# Fitting a nanobody to a response regulator domain

The surface this nanobody covers is a patch of helices and adjoining loops, mixing hydrophobic, polar and charged side chains. It belongs to a response regulatory domain-containing protein from the Cyanobacteriota/Melainabacteria group. All structures and binding effects described here are computed, not measured in a laboratory.

Target sequence: MASILIIDDSAVQRVILRKILEKEGHDIIGDSSSGQDAIKLYKETKPDIVILDIVLYDANGIAILDELMNYDKQANVIMCSCTALRNVIAESIQLGAKGFMVKPVKSHLLLKTINKIMETNKSINESKNIS

Starting nanobody: QVQLVESGGGLVQAGGSLRLSCAASGRTDSLKYMGWFRQAPGKEREFVAAIRLGLDLTYYADSVKGRFTISRDNAKNTVYLQMNSLKPEDTAVYYCAAVADPLVDIERPSQYDYWGQGTQVTVSS

Modelled complex:
Amino acid sequence: MASILIIDDSAVQRVILRKILEKEGHDIIGDSSSGQDAIKLYKETKPDIVILDIVLYDANGIAILDELMNYDKQANVIMCSCTALRNVIAESIQLGAKGFMVKPVKSHLLLKTINKIMETNKSINESKNIS
Amino acid sequence: QVQLVESGGGLVQAGGSLRLSCAASGRTDSLKYMGWFRQAPGKEREFVAAIRLGLDLTYYADSVKGRFTISRDNAKNTVYLQMNSLKPEDTAVYYCAAVADPLVDIERPSQYDYWGQGTQVTVSS
Repeated sequence: MASILIIDDSAVQRVILRKILEKEGHDIIGDSSSGQDAIKLYKETKPDIVILDIVLYDANGIAILDELMNYDKQANVIMCSCTALRNVIAESIQLGAKGFMVKPVKSHLLLKTINKIMETNKSINESKNIS
Repeated sequence: QVQLVESGGGLVQAGGSLRLSCAASGRTDSLKYMGWFRQAPGKEREFVAAIRLGLDLTYYADSVKGRFTISRDNAKNTVYLQMNSLKPEDTAVYYCAAVADPLVDIERPSQYDYWGQGTQVTVSS
């Protein structure tokens, strides 16, 4: 179970993502159409995972990713995009994204990515607690 | 408000090397990609190489991979194209290009906002 923040300016996409994720027991603790609200919502909701659209009506999702990673180096961001341009994917990973999904999002791949992130978070927390 | 000036073109024998430079001036701090395109007579302008400024990510056309290296001088807002093992097929006008939008297809000329005037590279047999 993960707490998830969705930032995507498509209401249809937000509904699709909510249905996929809630069916699997994840908690959507916030959603917004606004990239400019992303950092504020991140601070307020403290999600395990952010699903972030690259193209937003009011912002560039790559810039939001960079800002989130500068604010919280442990942030887990999955990027979501209509296109799979190799340079956009590479930049996202270099900036710290934990995954990249191409629309239409395949539920199997999204859920697998979330599970991998949550298993990694357990390992990190155990390492910090050992000392 | 960005100006690009290429230099370093010329005539070189096959198997030789040449280094192109592209100096950027103006409001360069917003640029995200700089790259090189080339155009042979009667052909479309084609992608050669690009660099993501600030992240040290480089991209090459398959036809030049392993022979050409794109690099940046951080202090001078200058991008270089080191061209080794040159072939007659590399003969073209080489253009420097730049764009501020990181959400572009870097291989498409239409995606770039700023262009240099081009420098001729001629590779003889």

Numbering is sequential along each chain, with no antibody scheme. Mutations are always in the binder, and each variant is compared with the reference, the best design so far.

## 1. V104I

In CDR3, V104 hydrogen-bonds through its backbone to target N87. What does an extra methyl group do?

V104I is predicted to be about neutral, so the reference stays. The variant has no reliable pose to interpret.

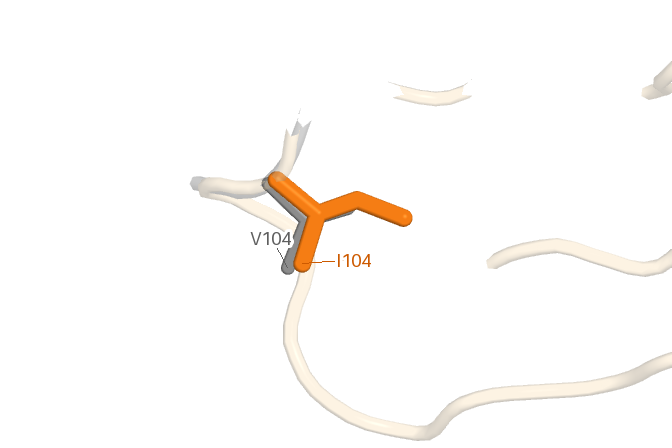
V104I, with no target residue near enough to draw; close-ups show old side chains in gray, new ones in orange and target residues in blue. These views use one predicted model apiece and draw its polar contacts as dashes; the text follows the consensus of the predictions, so the two can differ.

## 2. L57P

CDR2's L57 rests against target E91 and Q94. How does proline fare here?

It is computed to be unfavorable and is dropped. The pose is uncertain, but proline may reach less far or constrain the loop.

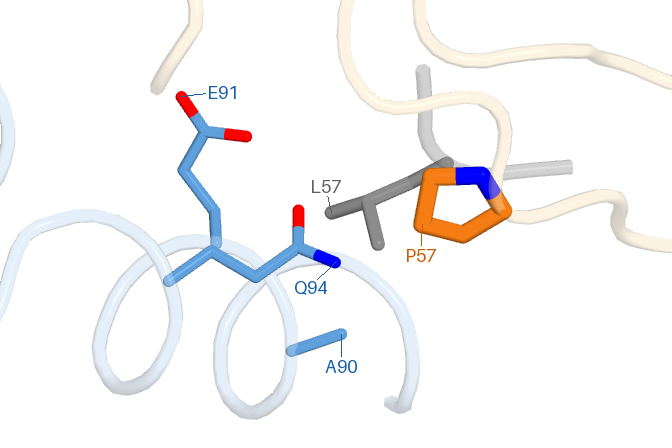
L57P beside target A90, E91 and Q94.

## 3. P102Y

P102 in CDR3 only grazes target N60, N87, V88 and E91. What happens with tyrosine?

P102Y is predicted to stabilize the complex and joins the reference. Y102 packs against target I62, A63 and D66, with hydrogen bonds to D66 and, through its backbone, to N60. A ring with a polar tip seems to suit this mixed surface. Target N87 also gains a backbone hydrogen bond from binder L103 while losing touch with binder Y33.

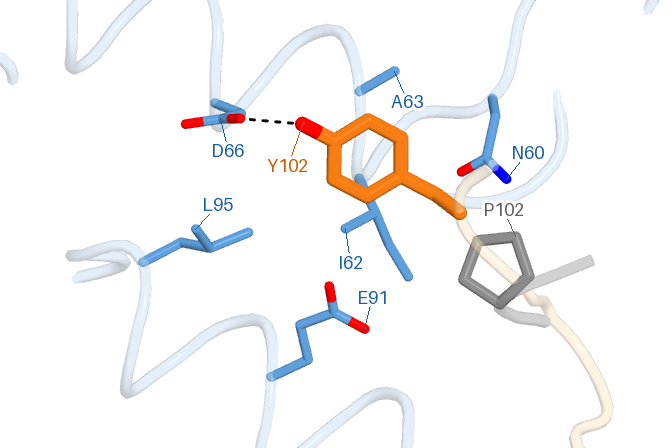
P102Y among target N60, I62, A63, D66, E91 and L95.

## 4. L55F and V104I

Binder L55 now touches target Q94, and binder V104 touches target V55. What if both grow?

The variant is predicted to bind more tightly, and both mutations are kept. F55 still meets Q94, while I104 only brushes its surroundings. Binder Y102 gains target E91 and L95, and binder L57 loses E91 and Q94. The benefit may be indirect, and neither mutation can claim it alone.

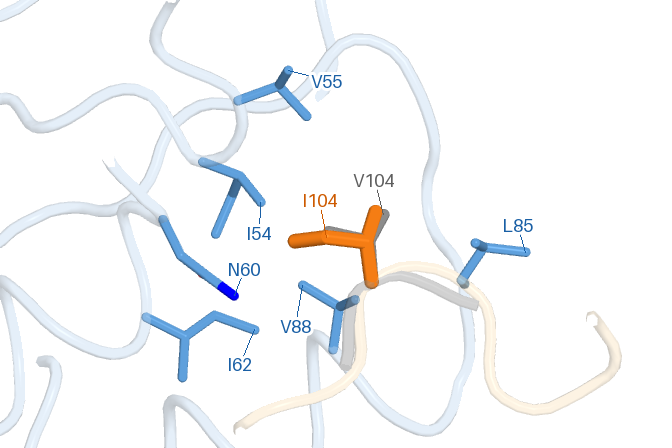
V104I near target I54, V55, N60, I62, L85 and V88.

## 5. F55H and I106Y

Binder F55 lies against target Q94, and binder I106 against target N87. How do polar rings compare?

The pair is computed to be strongly unfavorable and is discarded. With no dependable pose, the cause remains open.

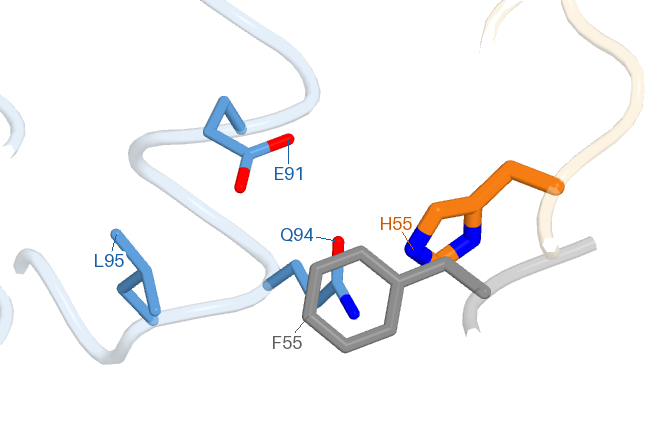
F55H beside target E91, Q94 and L95.

## 6. D105F and Q111K

In CDR3, D105 packs against target L85, while Q111 has no lasting partner. What do phenylalanine and lysine bring?

Together they are predicted to be helpful, and both enter the reference. F105 keeps the L85 contact, and K111 likewise finds no steady partner. Binder I104 gains target I54 and N60. A hydrophobic ring plausibly suits leucine better than a carboxylate does, though the mutations are not tested separately.

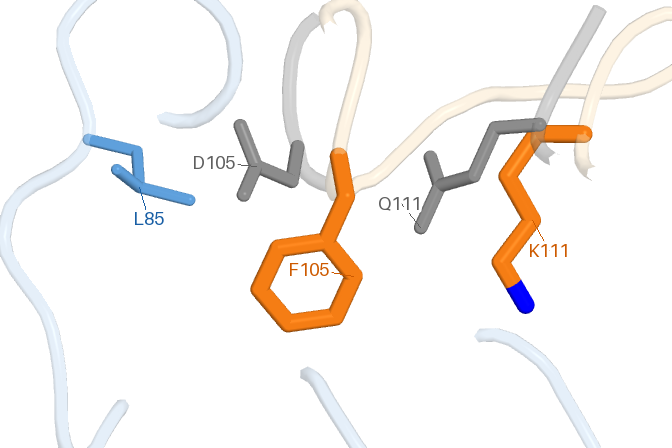
D105F and Q111K, with target L85.

## 7. F55L and I104V

Binder F55 now touches target E91, Q94 and L95. Binder I104 touches target I54, V55 and N60, with a backbone hydrogen bond to N87. What does restoring both original residues do?

The reversal is predicted to destabilize the complex, so F55 and I104 stay. L55 keeps the same partners, but V104 trades target V55 and N60 for V88, and binder L103 loses its hydrogen bond to N87. A looser CDR3 fit may be responsible.

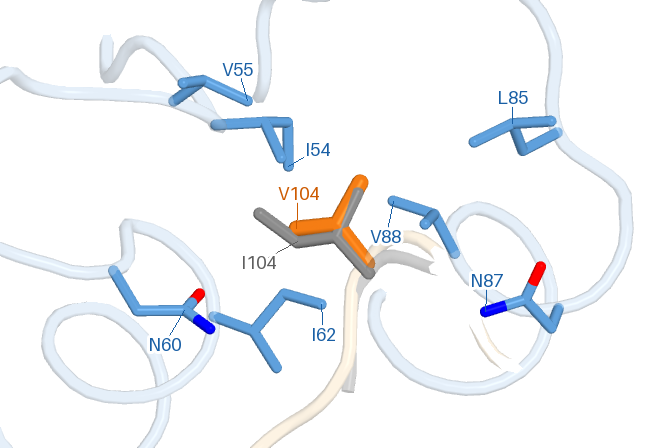
I104V near target I54, V55, N60, N87 and V88.

## 8. Y59W and L103I

CDR2's Y59 leans on target R86 and N87, and binder L103 bonds to N87 through its backbone. What follows from a larger ring and a shifted branch?

This variant is predicted to bind much more weakly and is set aside. It has no trustworthy pose, and either mutation could be responsible.

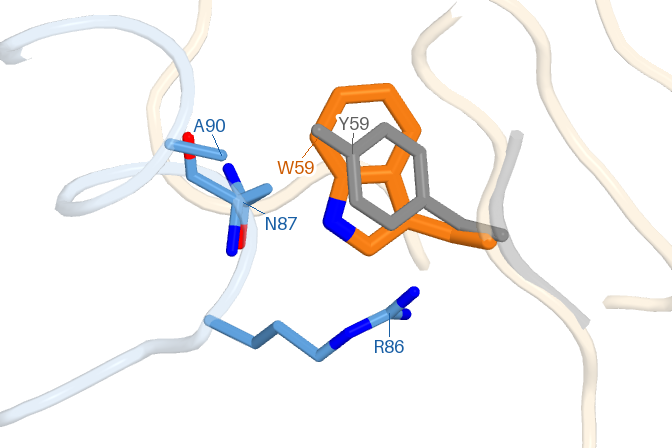
Y59W laid onto the earlier pose, near target R86, N87 and A90.

## 9. Y102P

Binder Y102 covers target I62, A63 and D66 and hydrogen-bonds to N60 and D66. How does the original proline compare now?

The return is predicted to be very harmful, and Y102 stays. No clear pose emerges, but proline lacks the aromatic ring, hydroxyl and backbone NH that probably help anchor the loop.

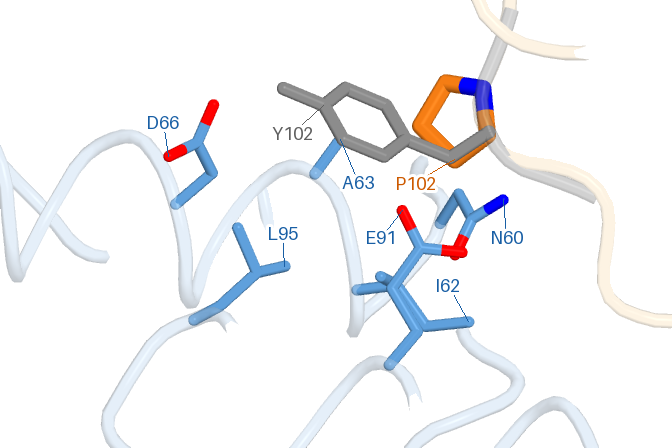
Y102P laid onto the earlier pose, near target N60, I62, A63 and D66.

## 10. L103Q

Binder L103 meets target N87 through a backbone hydrogen bond. Does its side chain matter?

Glutamine is computed to be highly unfavorable and is not kept. The hydrogen bond survives, so the contacts offer no explanation. Leucine may support the loop's own shape.

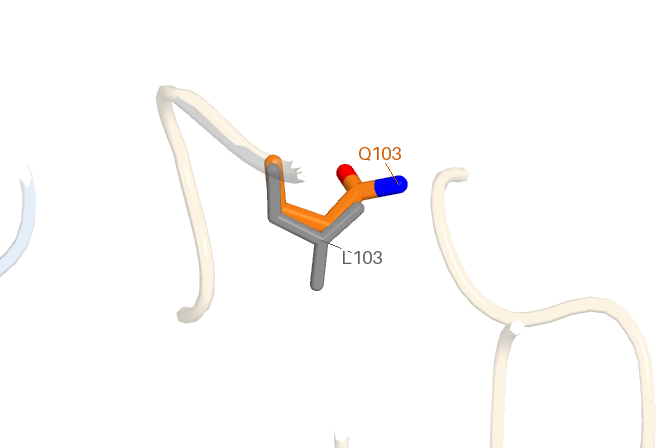
L103Q, with no target residue near enough to draw.

## 11. Y59Q

Binder Y59 packs against target R86 and N87. What changes with glutamine?

Y59Q is predicted to be harmless but no improvement, leaving the reference unchanged. Q59 merely skims N87, suggesting that the tyrosine's packing contributes little.

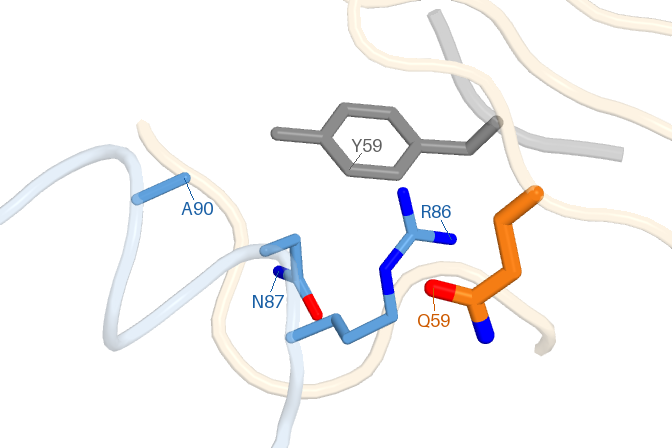
Y59Q beside target R86, N87 and A90.

## 12. L57W

Binder L57 now touches only target A90. What does tryptophan do in its place?

L57W is predicted to stabilize the complex greatly and is carried forward. W57 spans target A90, E91 and Q94, its broad ring probably covering alanine and the carbon stems of the polar side chains. Binder F105 also gains target V55, and Y102 regains E91, although binder F55 loses L95.

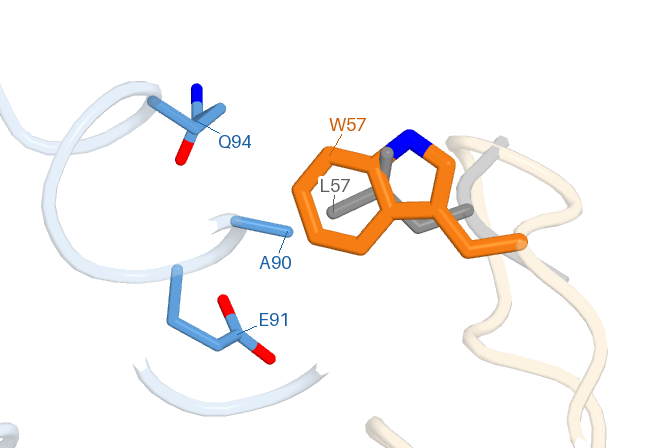
L57W beside target A90, E91 and Q94.

## 13. L103T and I106L

Binder L103 and I106 both meet target N87, by backbone hydrogen bond and packing respectively. How do threonine and leucine fare?

A much weaker complex is predicted, and neither is kept. Both contacts persist, but binder I104 loses its backbone hydrogen bond to N87. The loop may be disturbed by either mutation.

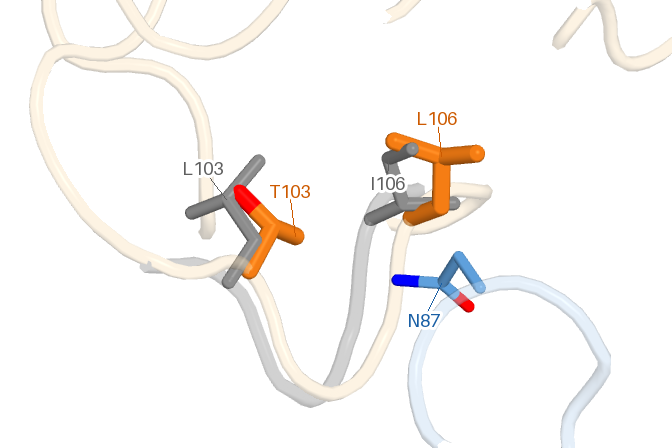
L103T and I106L, with target N87.

## 14. W57L and I104V

Binder W57 covers target A90, E91 and Q94, while binder I104 packs against target I54, V55, N60 and V88. What if both shrink?

The pair is predicted to be very harmful and is dropped. Of those partners, L57 keeps only A90, and V104 keeps I54 and V88. Binder Y102 and F105 lose packing too. Reduced coverage is the likely cause, though each mutation's share is unknown.

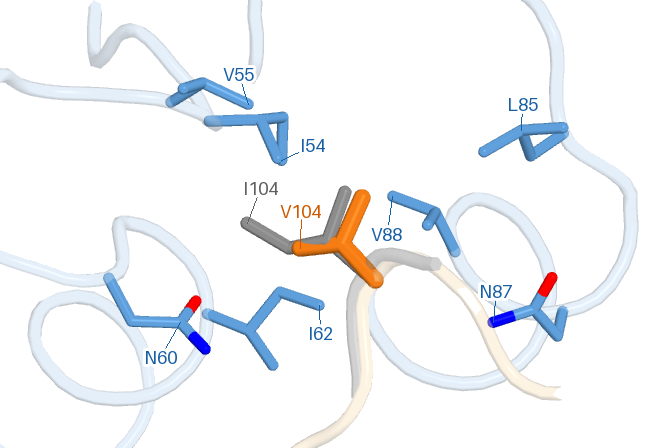
I104V near target I54, V55, N60 and V88.

## 15. Y102R

Binder Y102 packs against target I62, A63, D66, E91 and L95 and hydrogen-bonds to N60 and D66. What does arginine do near these acidic residues?

Y102R is predicted to destabilize the complex severely, so tyrosine remains. The pose shifts, and R102 only grazes target D66 and N70. Opposite charge apparently cannot replace the ring's fit.

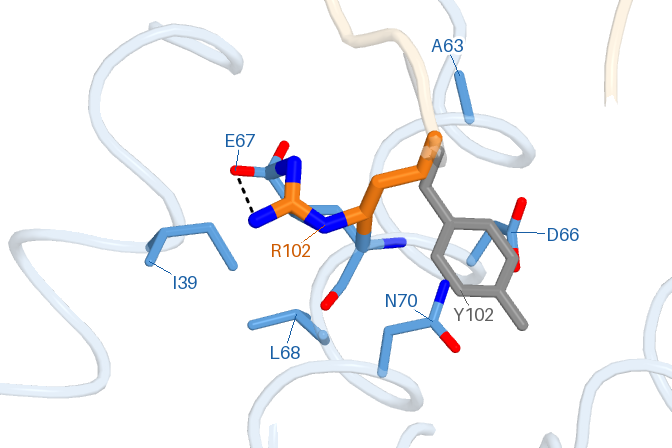
Y102R with the old binder laid onto the new pose, near target A63, D66, E67 and N70.

## 16. W57E

Binder W57 lies over target A90, E91 and Q94, with R86 nearby. How does glutamate compare?

The variant is predicted to bind more weakly and is discarded. E57 forms a salt bridge with target R86, which seemingly fails to repay the lost packing.

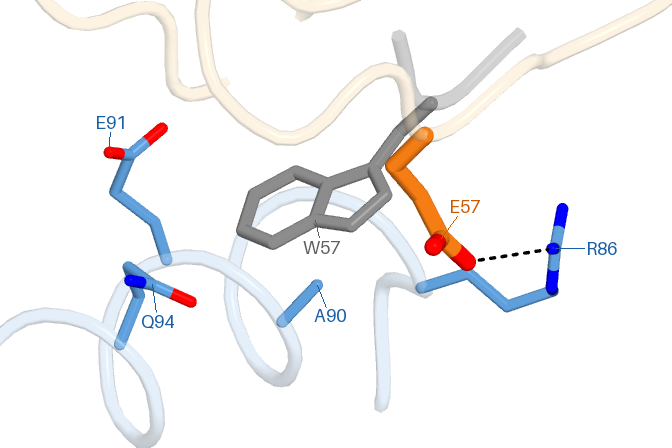
W57E among target R86, A90, E91 and Q94.

## 17. Y102K

Binder Y102 combines packing from target I62 to L95 with hydrogen bonds to N60 and D66. What happens with lysine?

Y102K is computed to be strongly unfavorable and is not adopted. K102 keeps the N60 backbone bond, touches I62 and E91, and forms a salt bridge with D66, but loses A63 and L95. A flexible chain probably fills this site less well than a ring.

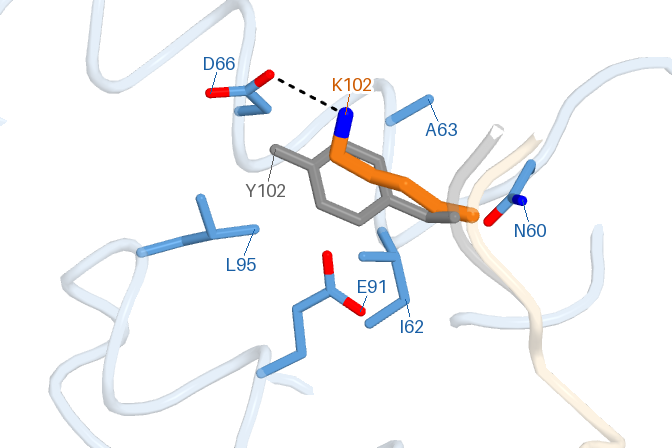
Y102K among target N60, I62, A63, D66, E91 and L95.

The best design overall is variant 12, carrying L55F, L57W, P102Y, V104I, D105F and Q111K. It is predicted to bind much more tightly than the start, with a confidently modelled interface.

Final nanobody: QVQLVESGGGLVQAGGSLRLSCAASGRTDSLKYMGWFRQAPGKEREFVAAIRLGFDWTYYADSVKGRFTISRDNAKNTVYLQMNSLKPEDTAVYYCAAVADYLIFIERPSKYDYWGQGTQVTVSS

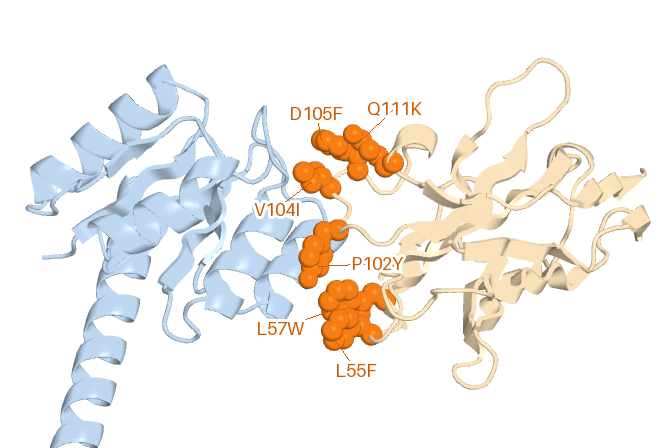
The final complex, with the target pale blue, the binder pale orange and the side chains that differ from the start as orange spheres.

The predictions favor two aromatic anchors on the binder. Tyrosine at 102 packs across target I62, A63, D66, E91 and L95 while hydrogen-bonding to N60 and D66. Tryptophan at 57 covers target A90, E91 and Q94.

Around them, the favored design places binder F55 on target Q94, I104 on target I54, V55, N60 and V88, and F105 on target V55 and L85, though the benefit of these hydrophobic residues appears only in paired mutations. Binder Y33 and R52, never varied, make polar contacts with target E91. The backbone at binder 103 and 104 bonds to target N87, and leucine is preferred at 103. Position 59 tolerates glutamine.

The predictions argue against proline at either anchor, a polar side chain at 103, and trading an anchor's ring for a charge, even when a salt bridge forms.